# Mutating an antibody Fv against an Arm DNA-binding domain-containing protein

The target is an Arm DNA-binding domain-containing protein from Sphingomonadaceae.

Target sequence: MAMPTTTINQRTVDRCWTNSRELLLWDDILRGFGVRVTGTGTKAYVFQYRLGGRESRTRRYTIGRHGSPWNATKARSEAERLAQMVASKQELEVRVVSF

Starting Fv, numbered sequentially along each chain: VH: DVQLQESGPSLVKPSQTLSLTCSVTGDSLTFKRWSWIRKFPGNRLEYMGFVRGDGSAGYNPSLKSRISITRDTSKNQYYLDLNSVTTEDTATYYCANPLGSYWGQGTLVTVSA VL: DIVLTQSPATLSVTPGNSVSLSCRASQSVDSDLHWYQQKSHESPRLLIKYASKLESGIPSRFSGSGSGTDFTLSINSVETEDFGMYFCQQIDEGYSTFGGGTKLEIK

Predicted structure:
Amino acid sequence: MAMPTTTINQRTVDRCWTNSRELLLWDDILRGFGVRVTGTGTKAYVFQYRLGGRESRTRRYTIGRHGSPWNATKARSEAERLAQMVASKQELEVRVVSF
Amino acid sequence: DVQLQESGPSLVKPSQTLSLTCSVTGDSLTFKRWSWIRKFPGNRLEYMGFVRGDGSAGYNPSLKSRISITRDTSKNQYYLDLNSVTTEDTATYYCANPLGSYWGQGTLVTVSA
Amino acid sequence: DIVLTQSPATLSVTPGNSVSLSCRASQSVDSDLHWYQQKSHESPRLLIKYASKLESGIPSRFSGSGSGTDFTLSINSVETEDFGMYFCQQIDEGYSTFGGGTKLEIK
């Protein structure tokens, strides 16, 4: 199933909306970064990731609600930090195995 | 880790279609946008367009009538087709990932009779 | 259509001195403005993303500032390895654009 994608920035977040209960839009620059929009217009930034292999569960972390202090720029910075943390765990696991 | 490599002809005749392939290793096409960018002899860069993993694309308005960017997720490749080329399309063509963190080496394409 | 205008077109500098390169957008791009260096016979290299965030592995003498329409790339104490072309880029939903570039050359 294709998931809705956009480029998450101030303009796209300001303009996003849904008639449904919820819409989840995914960033086309940073894998796992997204914004959740409710039918009442509430917007929250999320980061979705997996730790480890095929059988690991997909996790979704809520960064914060769009507004103060979170905007698209700050939320992206936090998502990049989270992505680095996830990548570092993968690298550490590979290094241990290959010793 | 992520590598991009352009392939295709280095010489194309005017009025023909320029077709290039970008082969991507170390990352999947599915979750990001993937770009084509060219550098003209005067060192000017032009963003040509992108394709997303779902096949949707965005194009530079100056090229929109003659450009197509597509992908094949099973081969992890994406493609540039530029129709009706002229000598003004002579440039070094690059494939790149989002924000241009990874670039191919570039391939010079010359358009001449 | 967002036009990025870079100035100056060419900037001559003696190594050790500091310089600033300008990029002006025709409409607000918020902080979605990125800077690249391209040396002769090389692919472009990302220096600064989102106006002011230094990319990993890039020397700290590079810095970026600005938001909205006016952006600056600063290089403190230019080194001989820094000469080449510098480009700004904006990224939007529909596509992206580059500025015309600034050539940084040794004086």
């Amino acid at each position: 199933m294709a998931m809705p994608t956009t480029t998450i920035n101030q303009r796209t977040v300001d303009r996003c909306w849904t008639n449904s209960r919820e819409l989840l839009l995914w960033d086309d620059i940073l894998r796992g970064f997204g914004v959740r929009v409710t039918g009442t217009g509430t917007k929250a930034y999320v980061f979705q990731y997996r730790l480890g292999g095929r059988e690991s569960r997909t996790r979704r972390y809520t960064i914060g609600r769009h507004g103060s202090p979170w905007n698209a720029t700050k939320a992206r910075s936090e998502a990049e930090r989270l992505a680095q943390m996830v990548a570092s765990k993968q690298e550490l696991e590979v290094r241990v195995v290959s010793f | 880790d992520v590598q991009l490599q352009e392939s295709g002809p280095s010489l194309v005749k005017p009025s023909q279609t320029l077709s290039l392939t970008c082969s991507v290793t170390g990352d999947s096409l599915t979750f990001k946008r993937w770009s084509w960018i060219r550098k003209f002899p005067g060192n000017r860069l032009e963003y040509m367009g992108f394709v997303r993993g779902d096949g949707s694309a965005g194009y530079n308005p100056s090229l929109k009538s003659r450009i197509s960017i597509t992908r094949d997720t099973s081969k992890n490749q994406y493609y540039l087709d530029l129709n009706s080329v002229t000598t003004e399309d002579t440039a070094t063509y690059y494939c790149a990932n989002p924000l241009g963190s990874y670039w191919g080496q570039g391939t010079l394409v010359t358009v001449s009779a | 259509d967002i036009v990025l205008t870079q100035s100056p077109a060419t900037l001559s500098v003696t190594p050790g001195n500091s310089v600033s390169l300008s990029c002006r957008a025709s409409q607000s791009v918020d902080s979605d403005l990125h800077w690249y260096q391209q040396k002769s016979h090389e692919s472009p290299r990302l220096l600064i993303k989102y106006a002011s965030k230094l990319e990993s592995g890039i020397p700290s003498r590079f810095s970026g500032s600005g938001s909205g329409t006016d952006f600056t790339l600063s290089i403190n104490s230019v080194e001989t390895e820094d000469f080449g072309m510098y480009f700004c880029q904006q990224i939007d939903e529909g596509y992206s654009t580059f500025g015309g570039g600034t050539k940084l050359e040794i004086k």

All structures and binding effects here are model predictions, so experiments might show something different.

## Round 1: light-chain Y50S

Light-chain Y50S appears to greatly impair predicted binding relative to the starting design. In CDR-L2, Y50 lies against target R76 and hydrogen-bonds to it. With serine, no reliable complex emerges, plausibly because so short a side chain offers neither the ring's surface nor its reach. The starting design remains the current lead.

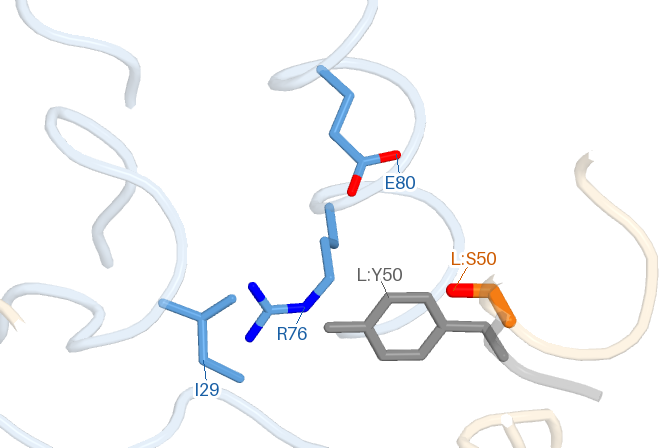
Light-chain Y50S, with the old side chain in gray, the new one in orange, and target I29, R76 and E80 in blue. In every panel, a dashed line is a polar contact in that particular model; some don't hold up in repeat predictions, and the text doesn't count them.

## Round 2: heavy-chain R52L/light-chain E93Y

Due to heavy-chain R52L/light-chain E93Y, the modelled interaction is severely undermined. In the current lead, heavy-chain R52 in CDR-H2 forms a salt bridge with target D28, while light-chain E93 in CDR-L3 hydrogen-bonds to target T6 and the backbone of T7. Leucine cannot pair with an aspartate's charge, but the variant has no dependable binding geometry and the two effects cannot be separated. Neither mutation is kept.

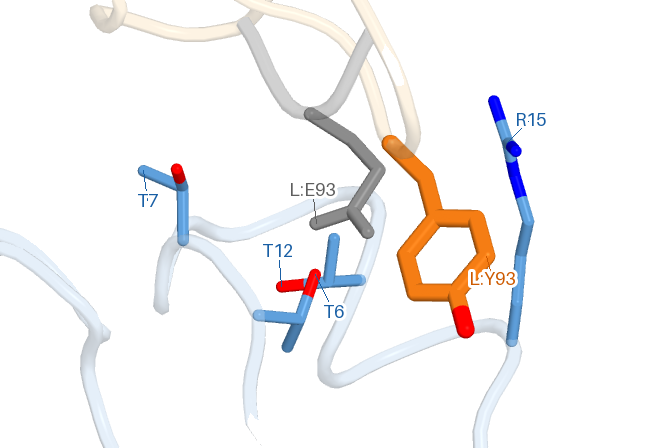
Light-chain E93Y beside target T6, T7, T12 and R15.

## Round 3: light-chain Y50W/E93Y

If the current lead is edited by light-chain Y50W/E93Y, it is expected to bind less strongly. Tryptophan still rests on target R76 and also reaches I29, but the hydrogen bond to R76 is gone. Light-chain Y93 touches target T6 and T12 without glutamate's hydrogen bonds. Both mutations trade polar bonds for aromatic bulk, either could be responsible, and both are dropped.

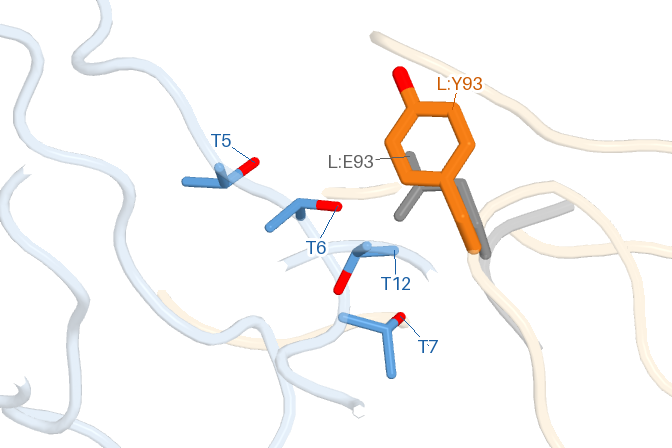
Light-chain E93Y with target T5, T6, T7 and T12.

## Round 4: heavy-chain R52Y/light-chain D30E

With heavy-chain R52Y/light-chain D30E, the Fv likely ranks far below the current lead in predicted binding. Light-chain D30 in CDR-L1 touches target Q10 and forms a salt bridge with R11. Glutamate preserves that negative charge, whereas tyrosine removes the positive charge facing target D28. The latter is the more drastic chemical change, but without a trustworthy structure the cause stays open. The pair is discarded.

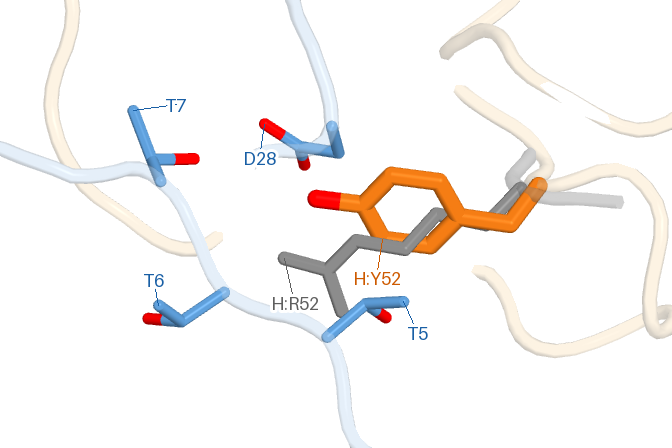
Heavy-chain R52Y laid onto the current lead's pose, near target T5, T6, T7 and D28.

## Round 5: heavy-chain R52L/light-chain D30S

In computed binding, the heavy-chain R52L/light-chain D30S variant underperforms the current lead by a wide margin. It removes the charges behind two salt bridges, to target D28 and R11, and the Fv can no longer be placed with confidence. All three pairs that replace heavy-chain R52 fare alike, which suggests that the arginine matters without isolating it. The current lead stands.

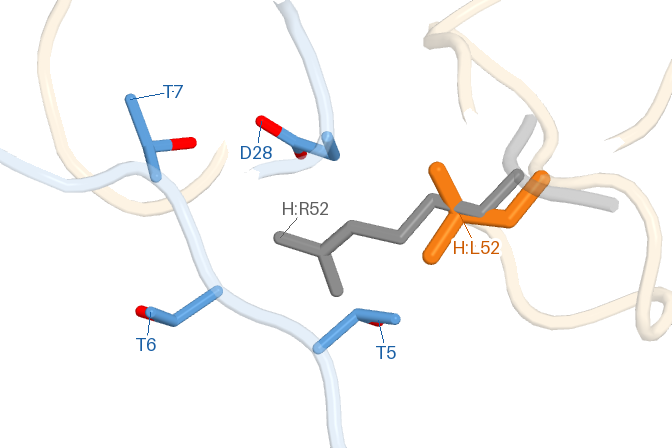
Heavy-chain R52L superimposed on the current lead's pose, with target T5, T6, T7 and D28.

## Round 6: light-chain E93P

Once light-chain E93P is in the sequence, affinity is predicted to be about unchanged. Proline gives up the hydrogen bonds to target T6 and T7 and instead sits against T7 and T12. Threonines carry a methyl group as well as a hydroxyl, so compact nonpolar contact may be a fair exchange for polar bonds here. The mutation is not adopted in this round.

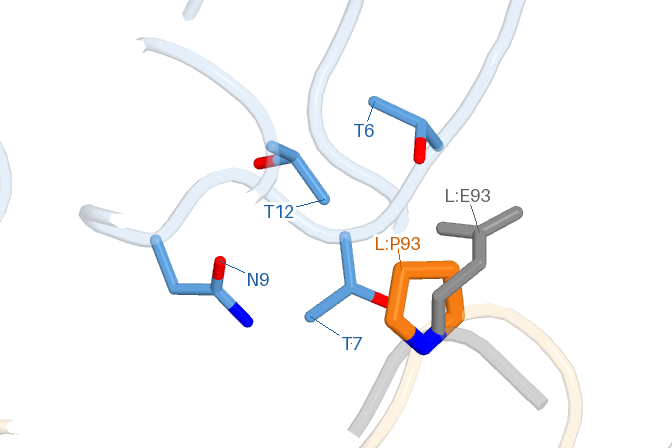
Light-chain E93P among target T6, T7, N9 and T12.

## Round 7: heavy-chain K32L/light-chain E93P

Heavy-chain K32L/light-chain E93P appears to improve predicted binding. In CDR-H1, lysine only grazes target D28 and I29, whereas leucine settles against D28, I29 and R31. The surrounding contacts shift too: heavy-chain D27 gains a salt bridge with target R31, heavy-chain S28 bonds to R31 through its backbone, and heavy-chain R33 reaches target I29, although heavy-chain F31 loses contact with R31. Proline again meets target T7 and T12.

Since E93P alone is neutral, K32L probably drives the gain, perhaps by adding nonpolar contact and removing a positive charge near target R31. Both mutations enter the current lead.

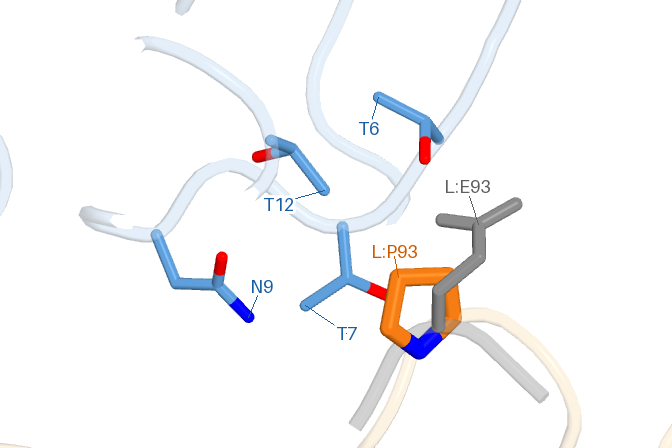
Light-chain E93P next to target T6, T7, N9 and T12.

## Round 8: heavy-chain S28R/P98R

Due to heavy-chain S28R/P98R, the predicted interaction is badly undermined. In the current lead, S28 bonds to target R31, and P98 in CDR-H3 rests on target I29. One new arginine could repel R31, and the other would put a bulky charge beside a hydrophobic residue. Both explanations are conjecture, since no credible complex is obtained. Neither mutation is carried forward.

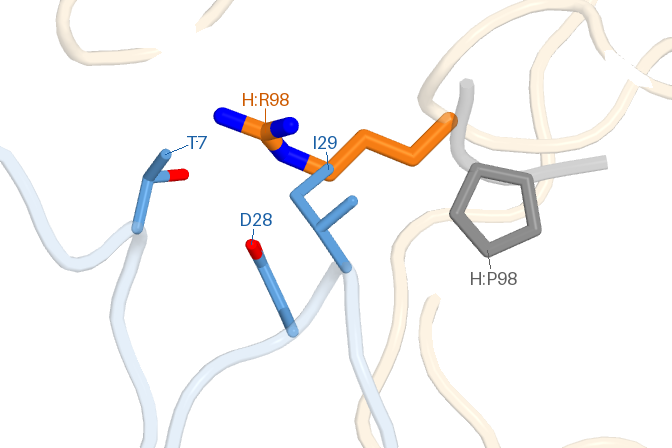
Heavy-chain P98R laid onto the current lead's pose, beside target T7, D28 and I29.

## Round 9: light-chain S31D

Edited by light-chain S31D, the Fv is expected to bind about as strongly as the current lead. The CDR-L1 serine hardly reaches target T73, while aspartate touches it and forms a hydrogen bond. Meanwhile, the backbone of light-chain S28 loses its hydrogen bond to target R11. The gain and loss may cancel, and serine stays.

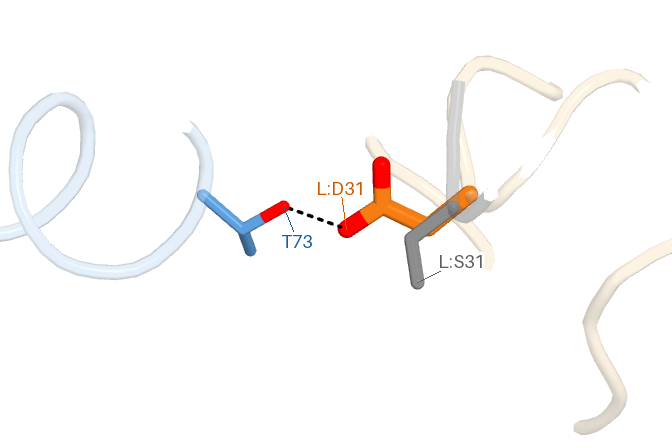
Light-chain S31D and target T73.

## Round 10: heavy-chain P98I/light-chain Y50F

With heavy-chain P98I/light-chain Y50F, the Fv likely ranks below the current lead in modelled binding. Isoleucine retains proline's contact with target I29. Phenylalanine touches target I29 and R76 but lacks the hydroxyl to hydrogen-bond to R76. Heavy-chain S28 also loses its bond to target R31, and heavy-chain R33 its contact with I29. The missing hydroxyl is a plausible cost, though P98I may contribute. Both are set aside.

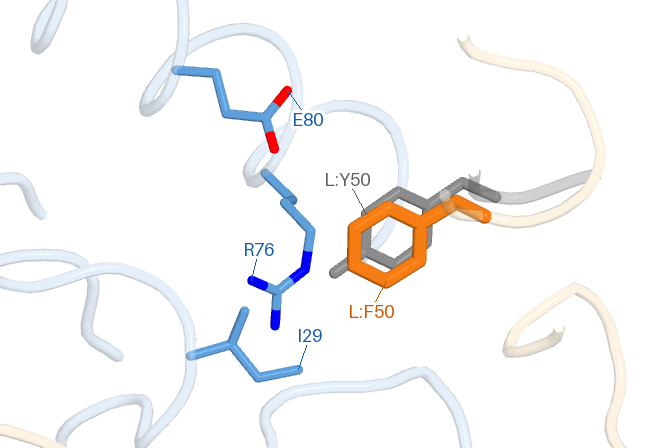
Light-chain Y50F near target I29, R76 and E80.

## Round 11: light-chain Y50V

The light-chain Y50V variant's predicted binding falls far short of the current lead's. Valine touches target T73 but loses both the packing and the hydrogen bond with R76. Serine and valine each do great harm alone, while the variants with tryptophan or phenylalanine suffer less. This suggests that an aromatic ring does much of the work, with the hydroxyl possibly adding to it. Tyrosine is retained.

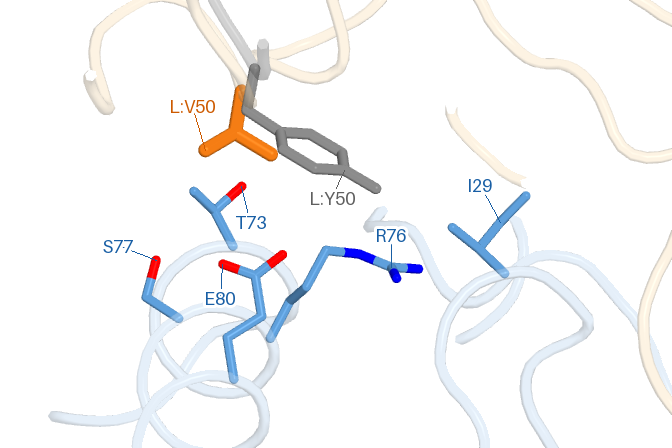
Light-chain Y50V with target I29, T73, R76, S77 and E80.

## Round 12: heavy-chain R52F

Once heavy-chain R52F is in the sequence, computed affinity is much lower. Arginine lies against target T5 and D28 and pairs with the charge of D28, whereas the phenylalanine variant finds no convincing placement. This mutation isolates the position and agrees with the pairs containing leucine or tyrosine: bulk apparently cannot replace the salt bridge. The current lead keeps its arginine.

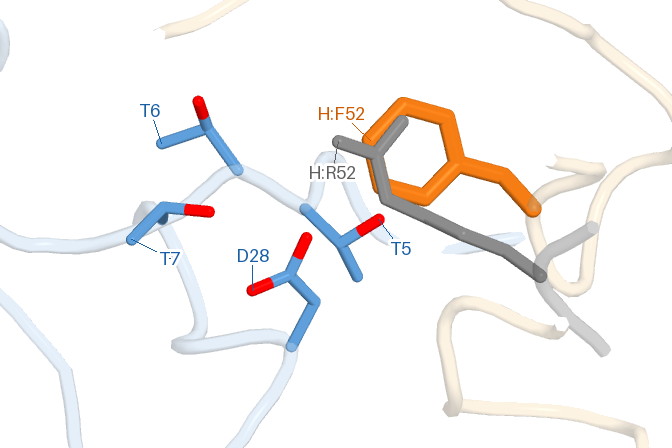
Heavy-chain R52F beside target T5, T6, T7 and D28.

## Round 13: heavy-chain S28Y/light-chain P93N

Heavy-chain S28Y/light-chain P93N appears to impair modelled binding. Tyrosine makes no lasting target contact, and serine's backbone bond to target R31 disappears. Asparagine swaps proline's packing for the contacts that glutamate made with target T6 and T7. Light-chain D32 gains a salt bridge with target R11, but light-chain S28 loses its bond there, and heavy-chain F31 and R33 lose target M3 and I29, respectively.

Glutamate's contacts were as good as proline's in round 6, so S28Y is suspect, though untested alone. Neither mutation is kept.

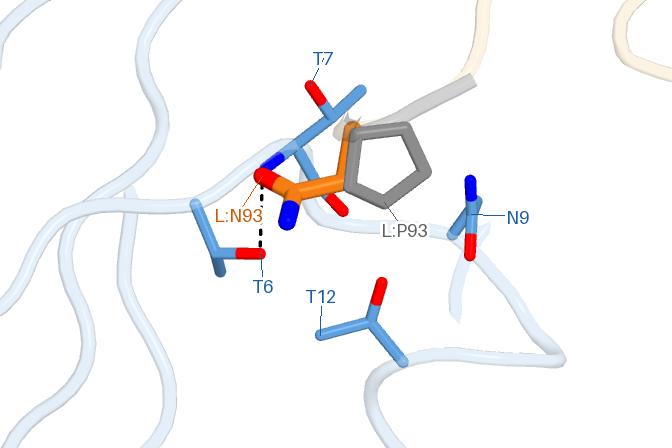
Light-chain P93N among target T6, T7, N9 and T12.

## Round 14: heavy-chain R33Y

Due to heavy-chain R33Y, the computed interaction is sharply weakened. This CDR-H1 arginine hydrogen-bonds to target T7, touches I29, and holds D28 through packing, a salt bridge and a backbone-to-backbone hydrogen bond. The tyrosine variant yields no reliable complex, probably because a rigid, neutral ring cannot sustain that network. The mutation is rejected.

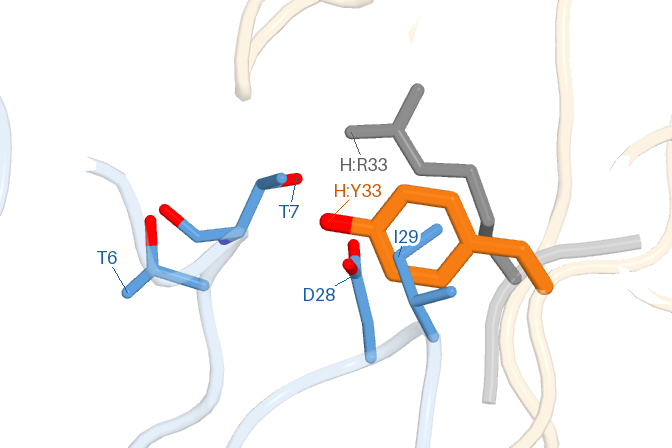
Heavy-chain R33Y superimposed on the current lead's pose, with target T6, T7, D28 and I29.

## Round 15: heavy-chain L32Y/light-chain D30S

If the current lead takes heavy-chain L32Y/light-chain D30S, it is predicted to bind less strongly. Tyrosine keeps leucine's contacts with target I29 and R31 but exchanges D28 for L30. Serine loses the salt bridge with target R11 and only brushes Q10. Heavy-chain S28 and F31 also let go of target R31 and M3, respectively. Either mutation could account for the decline, and both are dropped.

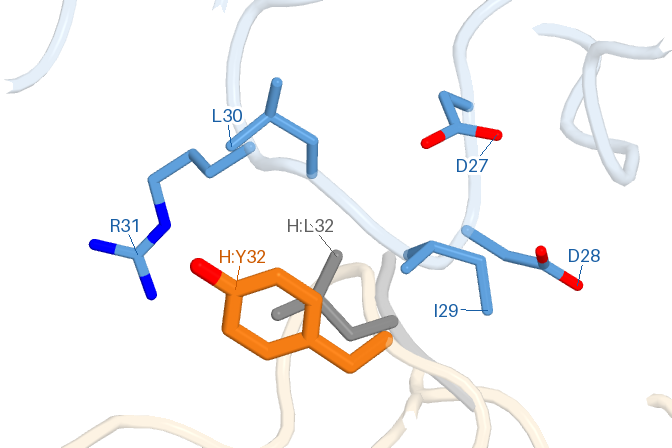
Heavy-chain L32Y alongside target D27, D28, I29, L30 and R31.

## Round 16: heavy-chain F31Y

With heavy-chain F31Y, the Fv likely ranks above the current lead in predicted binding. Phenylalanine at this CDR-H1 position touches only target M3. Tyrosine keeps that contact, adds target W26 and R31, and hydrogen-bonds to the backbone of G32. Heavy-chain T30 also gains contact with target R31, while light-chain I91 loses target I29. The added hydroxyl probably anchors the ring where it can pack more fully. F31Y joins the current lead.

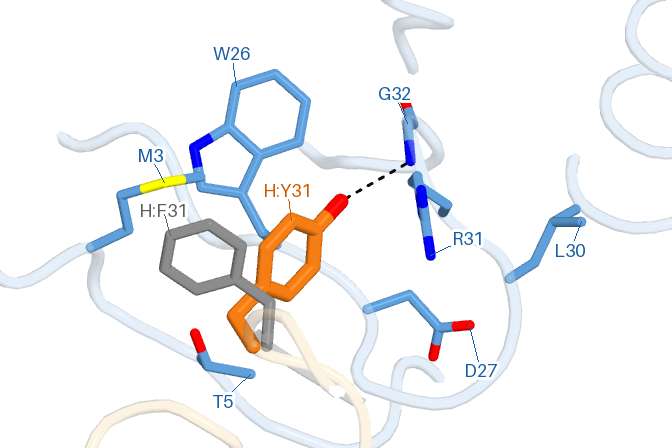
Heavy-chain F31Y with target residues including M3, W26, R31 and G32.

## The final design

The best design carries heavy-chain F31Y/K32L and light-chain E93P, and is predicted to bind far better than the starting Fv.

Final sequence: VH: DVQLQESGPSLVKPSQTLSLTCSVTGDSLTYLRWSWIRKFPGNRLEYMGFVRGDGSAGYNPSLKSRISITRDTSKNQYYLDLNSVTTEDTATYYCANPLGSYWGQGTLVTVSA VL: DIVLTQSPATLSVTPGNSVSLSCRASQSVDSDLHWYQQKSHESPRLLIKYASKLESGIPSRFSGSGSGTDFTLSINSVETEDFGMYFCQQIDPGYSTFGGGTKLEIK

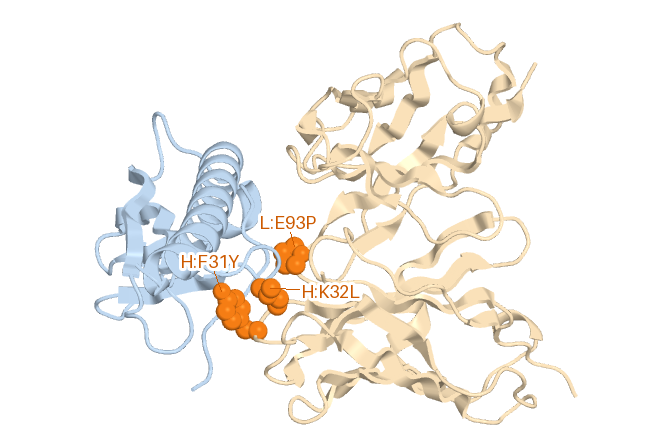
The whole final complex, with the target in pale blue, the binder in pale orange, and side chains that differ from the start as orange spheres.

## What this target wants from a binder

The predictions favor an interface built around the target loop from D28 to G32. Target D28 calls for arginines at heavy-chain positions 33 and 52. Around target R31, the preferred heavy-chain residues are tyrosine at 31, which combines packing with a bond to the target backbone, and leucine at 32, supported by D27, S28 and T30. Heavy-chain P98 and L99 give target I29 nonpolar neighbors.

On the light chain, the predictions favor tyrosine at 50, offering target R76 both a ring and a hydroxyl. Light-chain position 93 is more tolerant, with proline and glutamate about equal. The value of light-chain D30 is unresolved, since it is never mutated alone and is not among the final contacts.

The predictions argue against neutral replacements for either arginine, small side chains at light-chain position 50, and adding arginines at heavy-chain positions 28 and 98 together. Extra bulk or a new hydrogen bond is no guarantee of progress: the favored changes improve the fit of CDR-H1 while preserving the contacts with target D28 and R76.